Binder replacements at a charged face of glycine cleavage system protein H

A phenylalanine sits on a strand of the target, its aromatic ring surrounded by lysines and acidic side chains. The target is glycine cleavage system protein H from Lactobacillaceae, and the binder is an 80-residue minibinder. Every structure and every verdict on binding here comes from computation, with no measurement behind it.

Target sequence: MTNDSEYLKITEEDNYYTVGLQASAKEALGDVKFVDIVESNKSLNKGDMFASVEAKKAVVELEMPLDSKIIETNSDVEDNPESIYDNDTWLVKLEKK

Starting binder: SPMTLHLPYDTGEELYLEIDRNEVFIRYRPGEGAEPREVTLTGPENITEDEIYRVAAEYGFPERVARIIIAMLKKWRRSQ

The predicted pose of the binder on its target:
Amino acid sequence: MTNDSEYLKITEEDNYYTVGLQASAKEALGDVKFVDIVESNKSLNKGDMFASVEAKKAVVELEMPLDSKIIETNSDVEDNPESIYDNDTWLVKLEKK
Amino acid sequence: SPMTLHLPYDTGEELYLEIDRNEVFIRYRPGEGAEPREVTLTGPENITEDEIYRVAAEYGFPERVARIIIAMLKKWRRSQ
């Protein structure tokens, strides 16, 4: 069973973090067909699930990399799951403390 | 046209959903060689999460699959 945190790409911006998938996740997961992201404005603890990814090779529940509040979710990825691997695609934006 | 989702997992598990104005068609195969389990639900605008969980229990869909169906219903409703 793969470690969910190994798939995350975390980028620090001026006012928030963005969280997406590492490009290398594609080899491990394969084609992604379904993505479900929790609601925005939700405060979660490190280790809590913030998204689920159903892919051809694996099912992954993505876990919060730190205690934070989700300030924005990317509905475009939920609508077009195959875009999850596109350059600069993000899943959530997390509040900085 | 109907909204569809096809999840053919490498393990042989397979989920197929088709949602239109009239109904939700669900086909779930739990693995290679297993018989598919199929159900059609009417009134997709009005189906509750509790109803999906009850259907999943009745037809042997895992809770994970029930959550996928619920999320797809929400997605379909947004697109109407």
């Amino acid at each position: 069973m793969t470690n969910d945190s190994e798939y995350l790409k975390i980028t620090e911006e001026d006012n928030y973090y963005t969280v997406g998938l590492q490009a290398s996740a594609k080899e491990a997961l394969g084609d992604v067909k379904f993505v479900d992201i929790v609601e925005s404005n939700k405060s979660l603890n490190k280790g809590d699930m913030f998204a689920s990814v159903e892919a051809k090779k694996a099912v992954v529940e993505l876990e919060m990399p730190l205690d934070s509040k989700i300030i924005e979710t990317n509905s475009d990825v939920e609508d077009n799951p195959e875009s999850i691997y596109d350059n600069d695609t993000w899943l959530v934006k997390l509040e900085k403390k | 046209s109907p909204m569809t989702l096809h999840l053919p997992y490498d393990t042989g598990e397979e989920l197929y959903l088709e949602i239109d104005r009239n109904e939700v068609f669900i086909r779930y195969r739990p693995g290679e060689g297993a018989e598919p389990r199929e159900v059609t639900l009417t009134g997709p605008e009005n189906i509750t999460e509790d109803e999906i969980y009850r259907v999943a229990a009745e037809y042997g869909f895992p809770e994970r699959v029930a959550r996928i169906i619920i999320a797809m219903l929400k997605k379909w409703r947004r697109s109407q």

In the starting model, the target's Phe34 is met by Leu5 and Leu7 from the binder's first strand and by Ile68, Ala71 and Met72 from its second helix. Around them, the binder's Tyr9 and Arg64 engage the target's Glu54, Asp10 pairs with Lys56, Arg67 pairs with Glu61, and Lys75 reaches Glu78. Each candidate is made from the working design, the best so far, and compared with it. Replacements always refer to the binder.

The first candidate is p.Asp10Gln/p.Lys75Leu. Asp10, in a loop, holds the target's Lys56 by a salt bridge and a hydrogen bond between backbones, while Lys75, on the second helix, hydrogen-bonds to the backbone of the target's Glu78 and lies against Asp79. Predicted binding is judged far worse than that of the working design, and the model cannot place the binder reliably. Each replacement removes a charge that faced an opposite one, so either could be responsible.

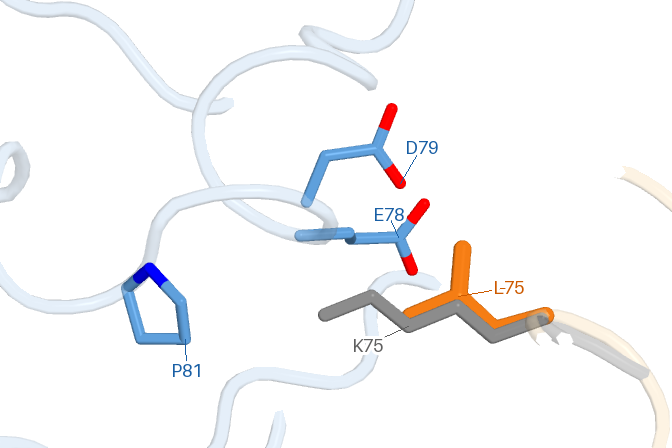
The p.Lys75Leu replacement, overlaid on the earlier pose near the target's Glu78, Asp79 and Pro81, with the old side chain gray, the new one orange and target residues blue. Each close-up shows one of several predicted models, with close polar atoms joined by dashes; some don't hold up in repeat predictions, and the text doesn't count them.

Next, p.Asp10Gly changes only the loop residue paired with the target's Lys56. Predicted affinity sinks far below that of the working design, and no dependable binding mode emerges. Glycine gives up the carboxylate and probably loosens the loop that presents the backbone hydrogen bond.

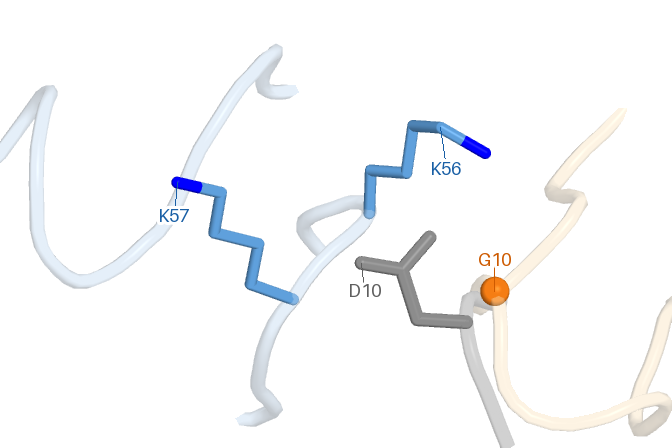
The p.Asp10Gly replacement, overlaid on the earlier pose beside the target's Lys56 and Lys57.

The replacement p.Pro30Ala alters a loop residue with no lasting contact to the target. Swapping it in is expected to leave the binder about equally good. Alanine also stays clear of the target, and the loop appears able to do without the proline's rigidity. The working design keeps Pro30.

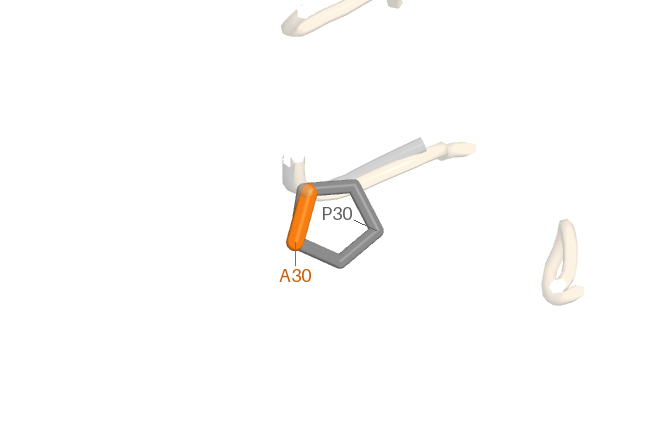
The p.Pro30Ala replacement, with no target residue near enough to draw.

In p.Tyr9His/p.Ala71Ser, the first-strand tyrosine that hydrogen-bonds to the target's Glu54 and leans on Val59 changes together with a helix alanine beside Phe34. The computed effect on binding is favorable, and this becomes the working design. His9 keeps the hydrogen bond to Glu54, settles against that residue and gains a bond to the backbone of Ala55, while giving up Val59. Ser71 still touches Phe34. The shorter polar ring may suit this spot better, but the gain belongs to the pair.

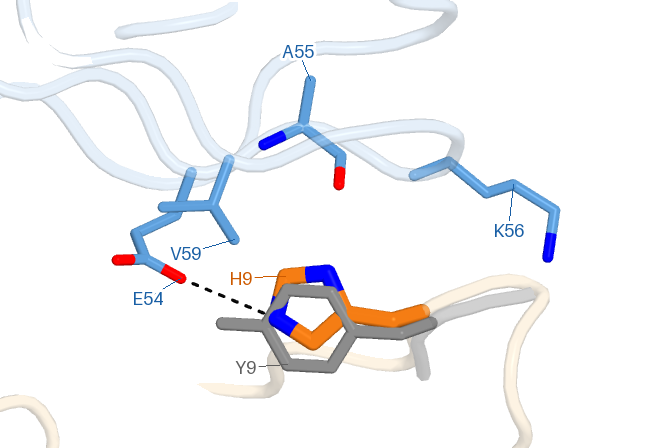
The p.Tyr9His replacement among the target's Glu54, Ala55, Lys56 and Val59.

The candidate p.Leu7Phe enlarges a strand residue now lying against the target's Lys33, Phe34 and Glu54. In the model it underperforms the working design by a wide margin, with no trustworthy placement. A rigid aromatic ring is probably too bulky for the space among those side chains.

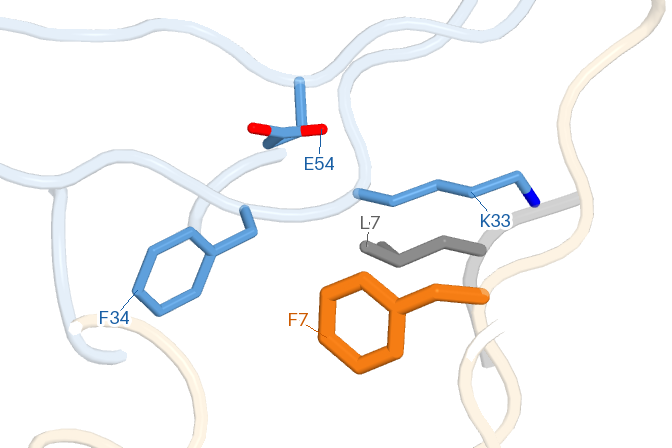
The p.Leu7Phe replacement beside the target's Lys33, Phe34 and Glu54.

With p.Val65Ile, a second-helix residue that makes no regular target contact grows by one carbon. Its predicted binding is judged better, and the replacement is carried forward. Ile65 stays off the target too, so the contacts do not explain the gain. Better packing within the binder is one possibility.

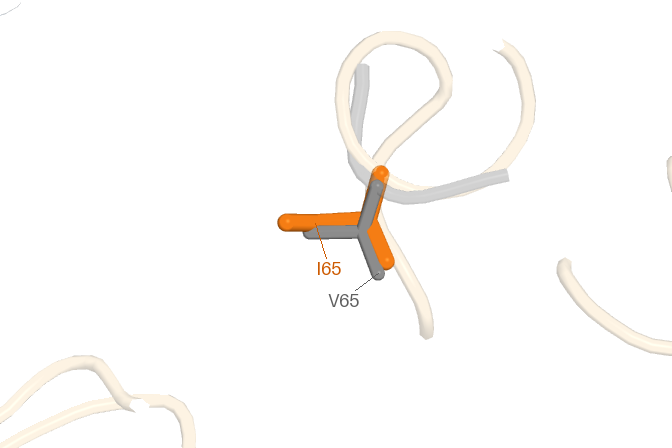
The p.Val65Ile replacement, with no target residue within drawing range.

The replacement p.Arg67Lys concerns a helix arginine that by now only grazes the target's Glu61. Modelled affinity probably stays level, and the working design is unchanged. Lys67 holds no lasting contact, and the binder's Ser71 trades the hydrogen bond it has come to make with the target's Asp36 for contact with Phe34. The link to Glu61 seems to contribute little.

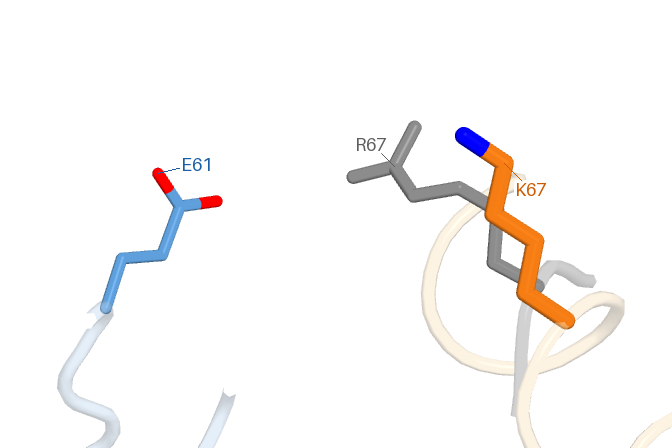
The p.Arg67Lys replacement near the target's Glu61.

The pair p.Arg64Lys/p.Arg67Trp replaces that same marginal arginine along with Arg64, a helical turn away, which forms a salt bridge with the target's Glu54 and rests on Val59. The swap is predicted to leave a much weaker binder, whose position is uncertain. Lysine keeps the charge but lacks arginine's reach and flat hydrogen-bonding head, and tryptophan adds considerable bulk. Their effects cannot be separated here.

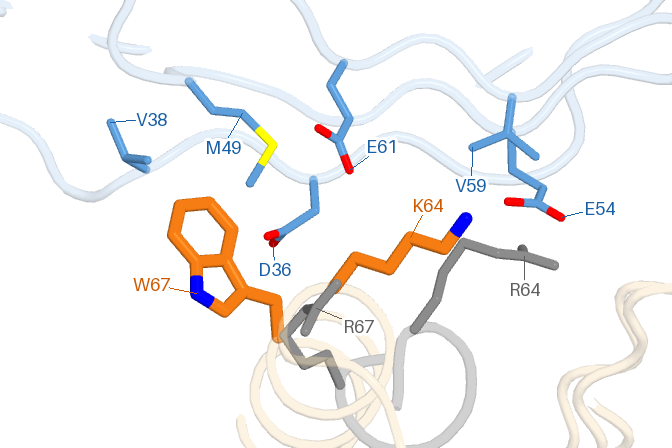
The p.Arg64Lys/p.Arg67Trp replacements with nearby target residues including Glu54, Val59 and Glu61.

The candidate p.Leu7Ala shortens the strand leucine that touches the target's Lys33, Phe34 and Glu54. Its computed effect on binding is roughly null, so Leu7 stays. Ala7 retains only Lys33, but the binder's Pro8 now meets Lys33 as well and Ser71 meets Phe34, which may compensate. Taken with the phenylalanine result, this suggests that the position accepts lost volume more readily than added volume.

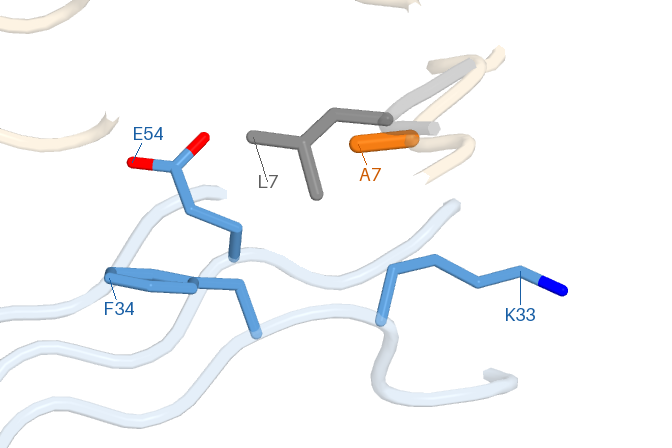
The p.Leu7Ala replacement beside the target's Lys33, Phe34 and Glu54.

In p.Lys75Val, the residue replaced is the helix lysine that hydrogen-bonds to the backbone of the target's Glu78. The candidate falls far short of the working design in predicted binding. Val75 makes no lasting contact, and although the binder's Arg78 gains a salt bridge with the target's Asp79 and Ser71 touches Phe34, these do not make up the loss. Valine is short, cannot donate a side-chain hydrogen bond and sits poorly in helices, all of which may count.

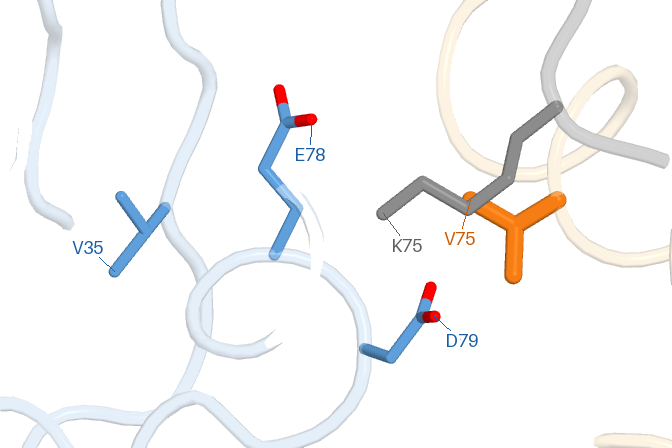
The p.Lys75Val replacement near the target's Val35, Glu78 and Asp79.

The candidate p.Arg64His/p.Ser71Pro changes the arginine bridging to the target's Glu54 and the serine hydrogen-bonded to Asp36. Its computed binding is judged far worse, and the model settles on no reliable complex. Histidine is shorter than arginine and mostly uncharged, while proline tends to disrupt a helix. Either could account for the result.

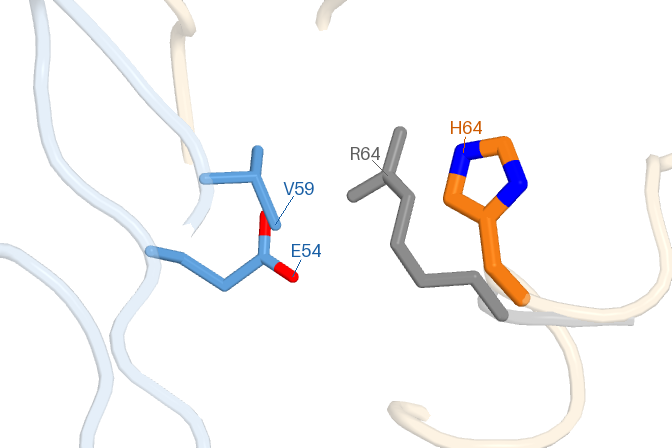
The p.Arg64His replacement, overlaid on the earlier pose beside the target's Glu54 and Val59.

In p.His6Lys/p.Leu7Ala, a strand histidine that just brushes the target's Lys33 changes along with the leucine against Lys33, Phe34 and Glu54. Predicted affinity drops far below that of the working design, and the binder's placement becomes doubtful. Since Ala7 alone is tolerated, suspicion falls on Lys6 or on the combination. A new positive charge near the target's Lys33 may be repelled.

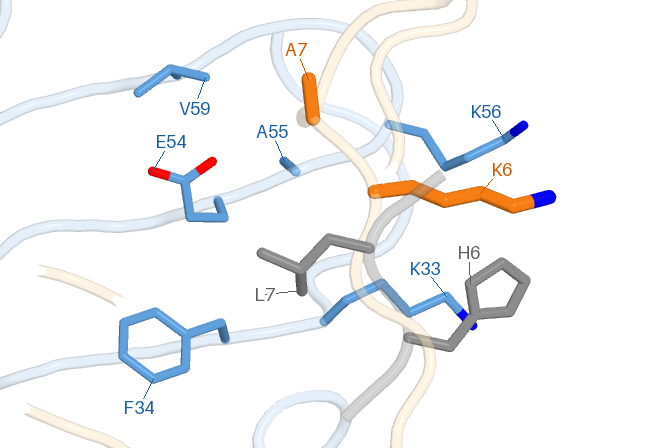
The p.His6Lys/p.Leu7Ala replacements, overlaid on the earlier pose near target residues including Lys33, Phe34 and Glu54.

The replacement p.Arg67His returns to the arginine at the fringe of the target's Glu61. It is expected to leave the binder weaker. His67 has no lasting contact, the binder's Ser71 shifts from Asp36 to Phe34, and Lys75 touches the target's Asp79. Lysine at position 67 causes much the same shift without a penalty, so the contacts do not explain the difference. A positive charge near Glu61 may help even without a fixed pairing.

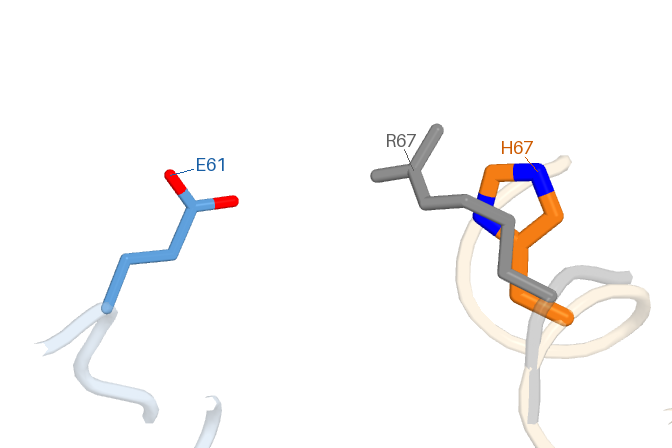
The p.Arg67His replacement near the target's Glu61.

The pair p.Asp10Lys/p.Ser71Asp alters the loop aspartate, which bridges to the target's Lys56 and now also touches Lys57, and the serine bonded to Asp36. The predicted effect on binding is strongly unfavorable, with no credible docked arrangement. Both replacements plausibly set like charges together, lysine against lysines and aspartate against aspartate, though neither is tested alone.

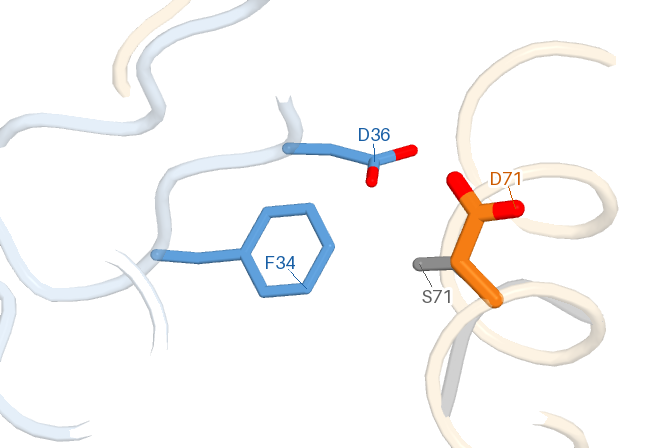
The p.Ser71Asp replacement, overlaid on the earlier pose beside the target's Phe34 and Asp36.

The candidate p.Lys75Asn puts a neutral amide in place of the lysine bonded to the backbone of the target's Glu78. In the model it underperforms the working design, though less severely than valine does. Asn75 keeps no regular contact with the target. Polarity alone appears insufficient, probably because asparagine lacks lysine's length and charge.

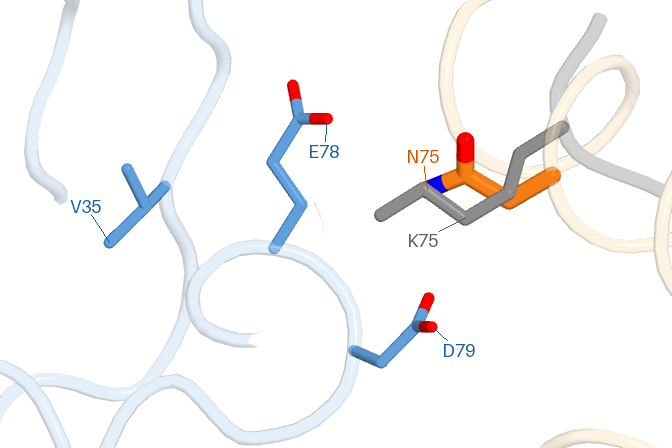
The p.Lys75Asn replacement near the target's Val35, Glu78 and Asp79.

With p.Lys75Arg, the same lysine, hydrogen-bonded to the target's Glu78 backbone, gives way to arginine. Predicted binding is judged better, and this becomes the working design. Arg75 forms salt bridges with the target's Asp36 and Glu78, hydrogen-bonds to the backbones of Val35 and Glu78, and lies against Phe34 and Glu78. Its long chain and broad guanidinium group can serve several acceptors at once, which probably explains its advantage over lysine, asparagine and valine.

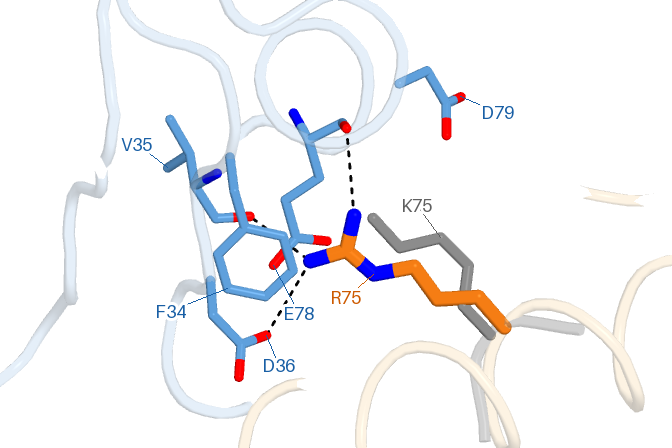
The p.Lys75Arg replacement among the target's Phe34, Val35, Asp36, Glu78 and Asp79.

The replacement p.Arg64Ala trims the helix arginine that lies along the target's Glu54 and Val59 and forms a salt bridge with Glu54. Computed affinity falls far below that of the working design, and the model finds no convincing placement. This isolates position 64 and suggests that its charge, its packing or both anchor the helix. It also fits the losses in the pairs containing lysine or histidine there.

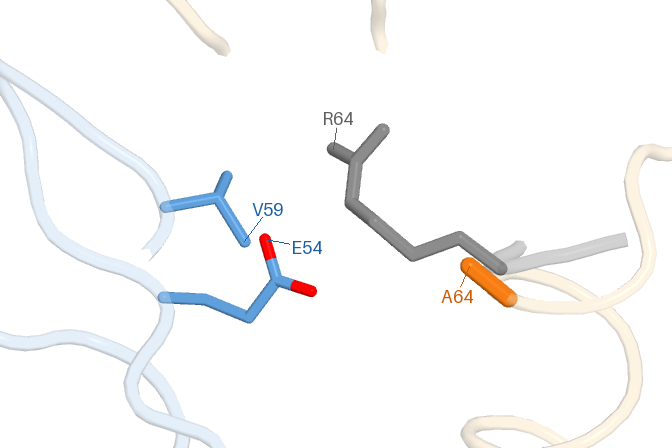
The p.Arg64Ala replacement beside the target's Glu54 and Val59.

In p.Leu5Ile/p.Ile68Ala, both residues rest on the target's Phe34, Leu5 from the strand and Ile68 from the helix, where it also touches Glu54. The exchange is predicted to give a much weaker binder without a well-defined position. Alanine probably leaves a gap beside the ring, and isoleucine's different branching may spoil the fit on the strand side. The share of each is unknown.

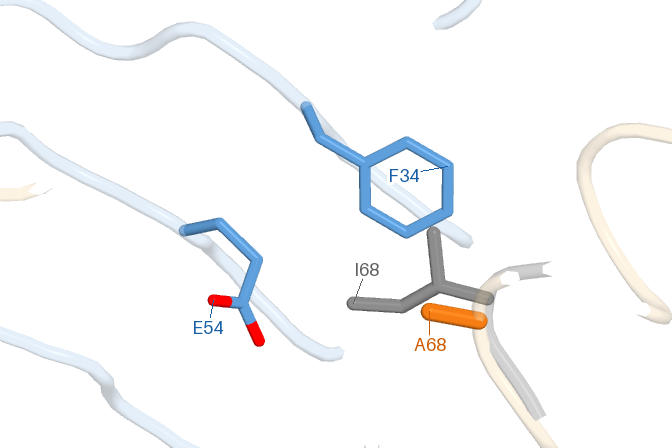
The p.Ile68Ala replacement, overlaid on the earlier pose beside the target's Phe34 and Glu54.

The candidate p.Asp10Asn/p.Ile68Leu changes the aspartate at the target's Lys56 and Lys57 and the isoleucine on Phe34 and Glu54. Its computed effect on binding is strongly unfavorable, and the complex is again unresolved. Asparagine keeps the shape but loses the charge, as does every replacement tried at position 10 in losing the carboxylate. Leucine keeps the volume but moves the branch, so it may contribute too.

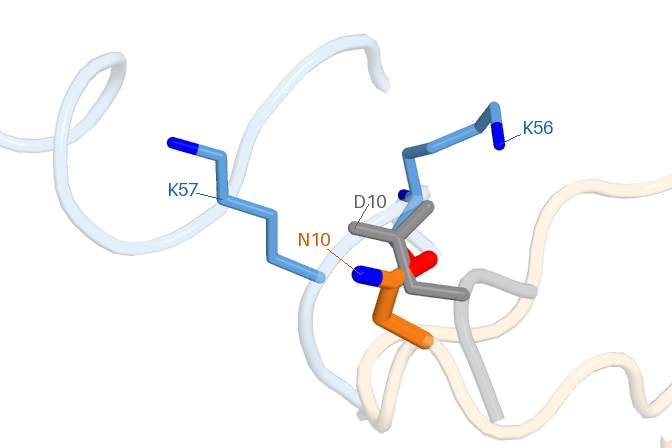
The p.Asp10Asn replacement, overlaid on the earlier pose beside the target's Lys56 and Lys57.

The best design overall carries p.Tyr9His/p.Val65Ile/p.Ala71Ser/p.Lys75Arg. It is predicted to bind far better than the starting binder, and its interface is modelled with confidence.

Final binder: SPMTLHLPHDTGEELYLEIDRNEVFIRYRPGEGAEPREVTLTGPENITEDEIYRVAAEYGFPERIARIIISMLKRWRRSQ

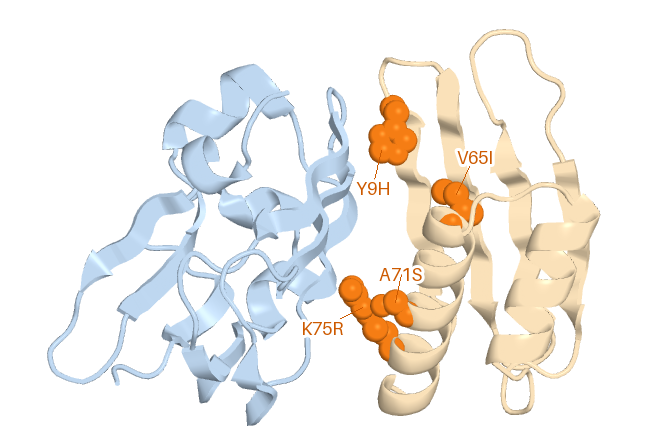
The whole final complex, with the target pale blue, the binder pale orange and side chains that differ from the start as orange spheres.

The predictions favor a close hydrophobic fit around the target's Phe34, bordered by matched charges. The binder's Leu5, Leu7, Ile68 and Met72 supply the fit. Position 7 accepts leucine or alanine but not phenylalanine. Positions 5 and 68 are changed only in pairs and Met72 is untested, so keeping them is the cautious choice.

The clearest charge preferences are aspartate at binder position 10 for the target's Lys56, arginine at 64 for Glu54, and arginine at 75 for Asp36, Glu78 and the nearby backbone. His9, bonded to the target's Glu54 and Ala55, and Ser71, bonded to Asp36, are favored as a pair. Isoleucine is preferred to valine at 65 despite making no lasting target contact, and position 67 does about equally well with arginine or lysine and worse with histidine.

The models argue against removing the charge at 10 or 64, adding an aromatic ring at 7, and using short neutral side chains at 75. On the weaker evidence of paired replacements, they also discourage lysine at 6, facing the target's Lys33, and aspartate or proline at 71, on the helix beside the target's Asp36.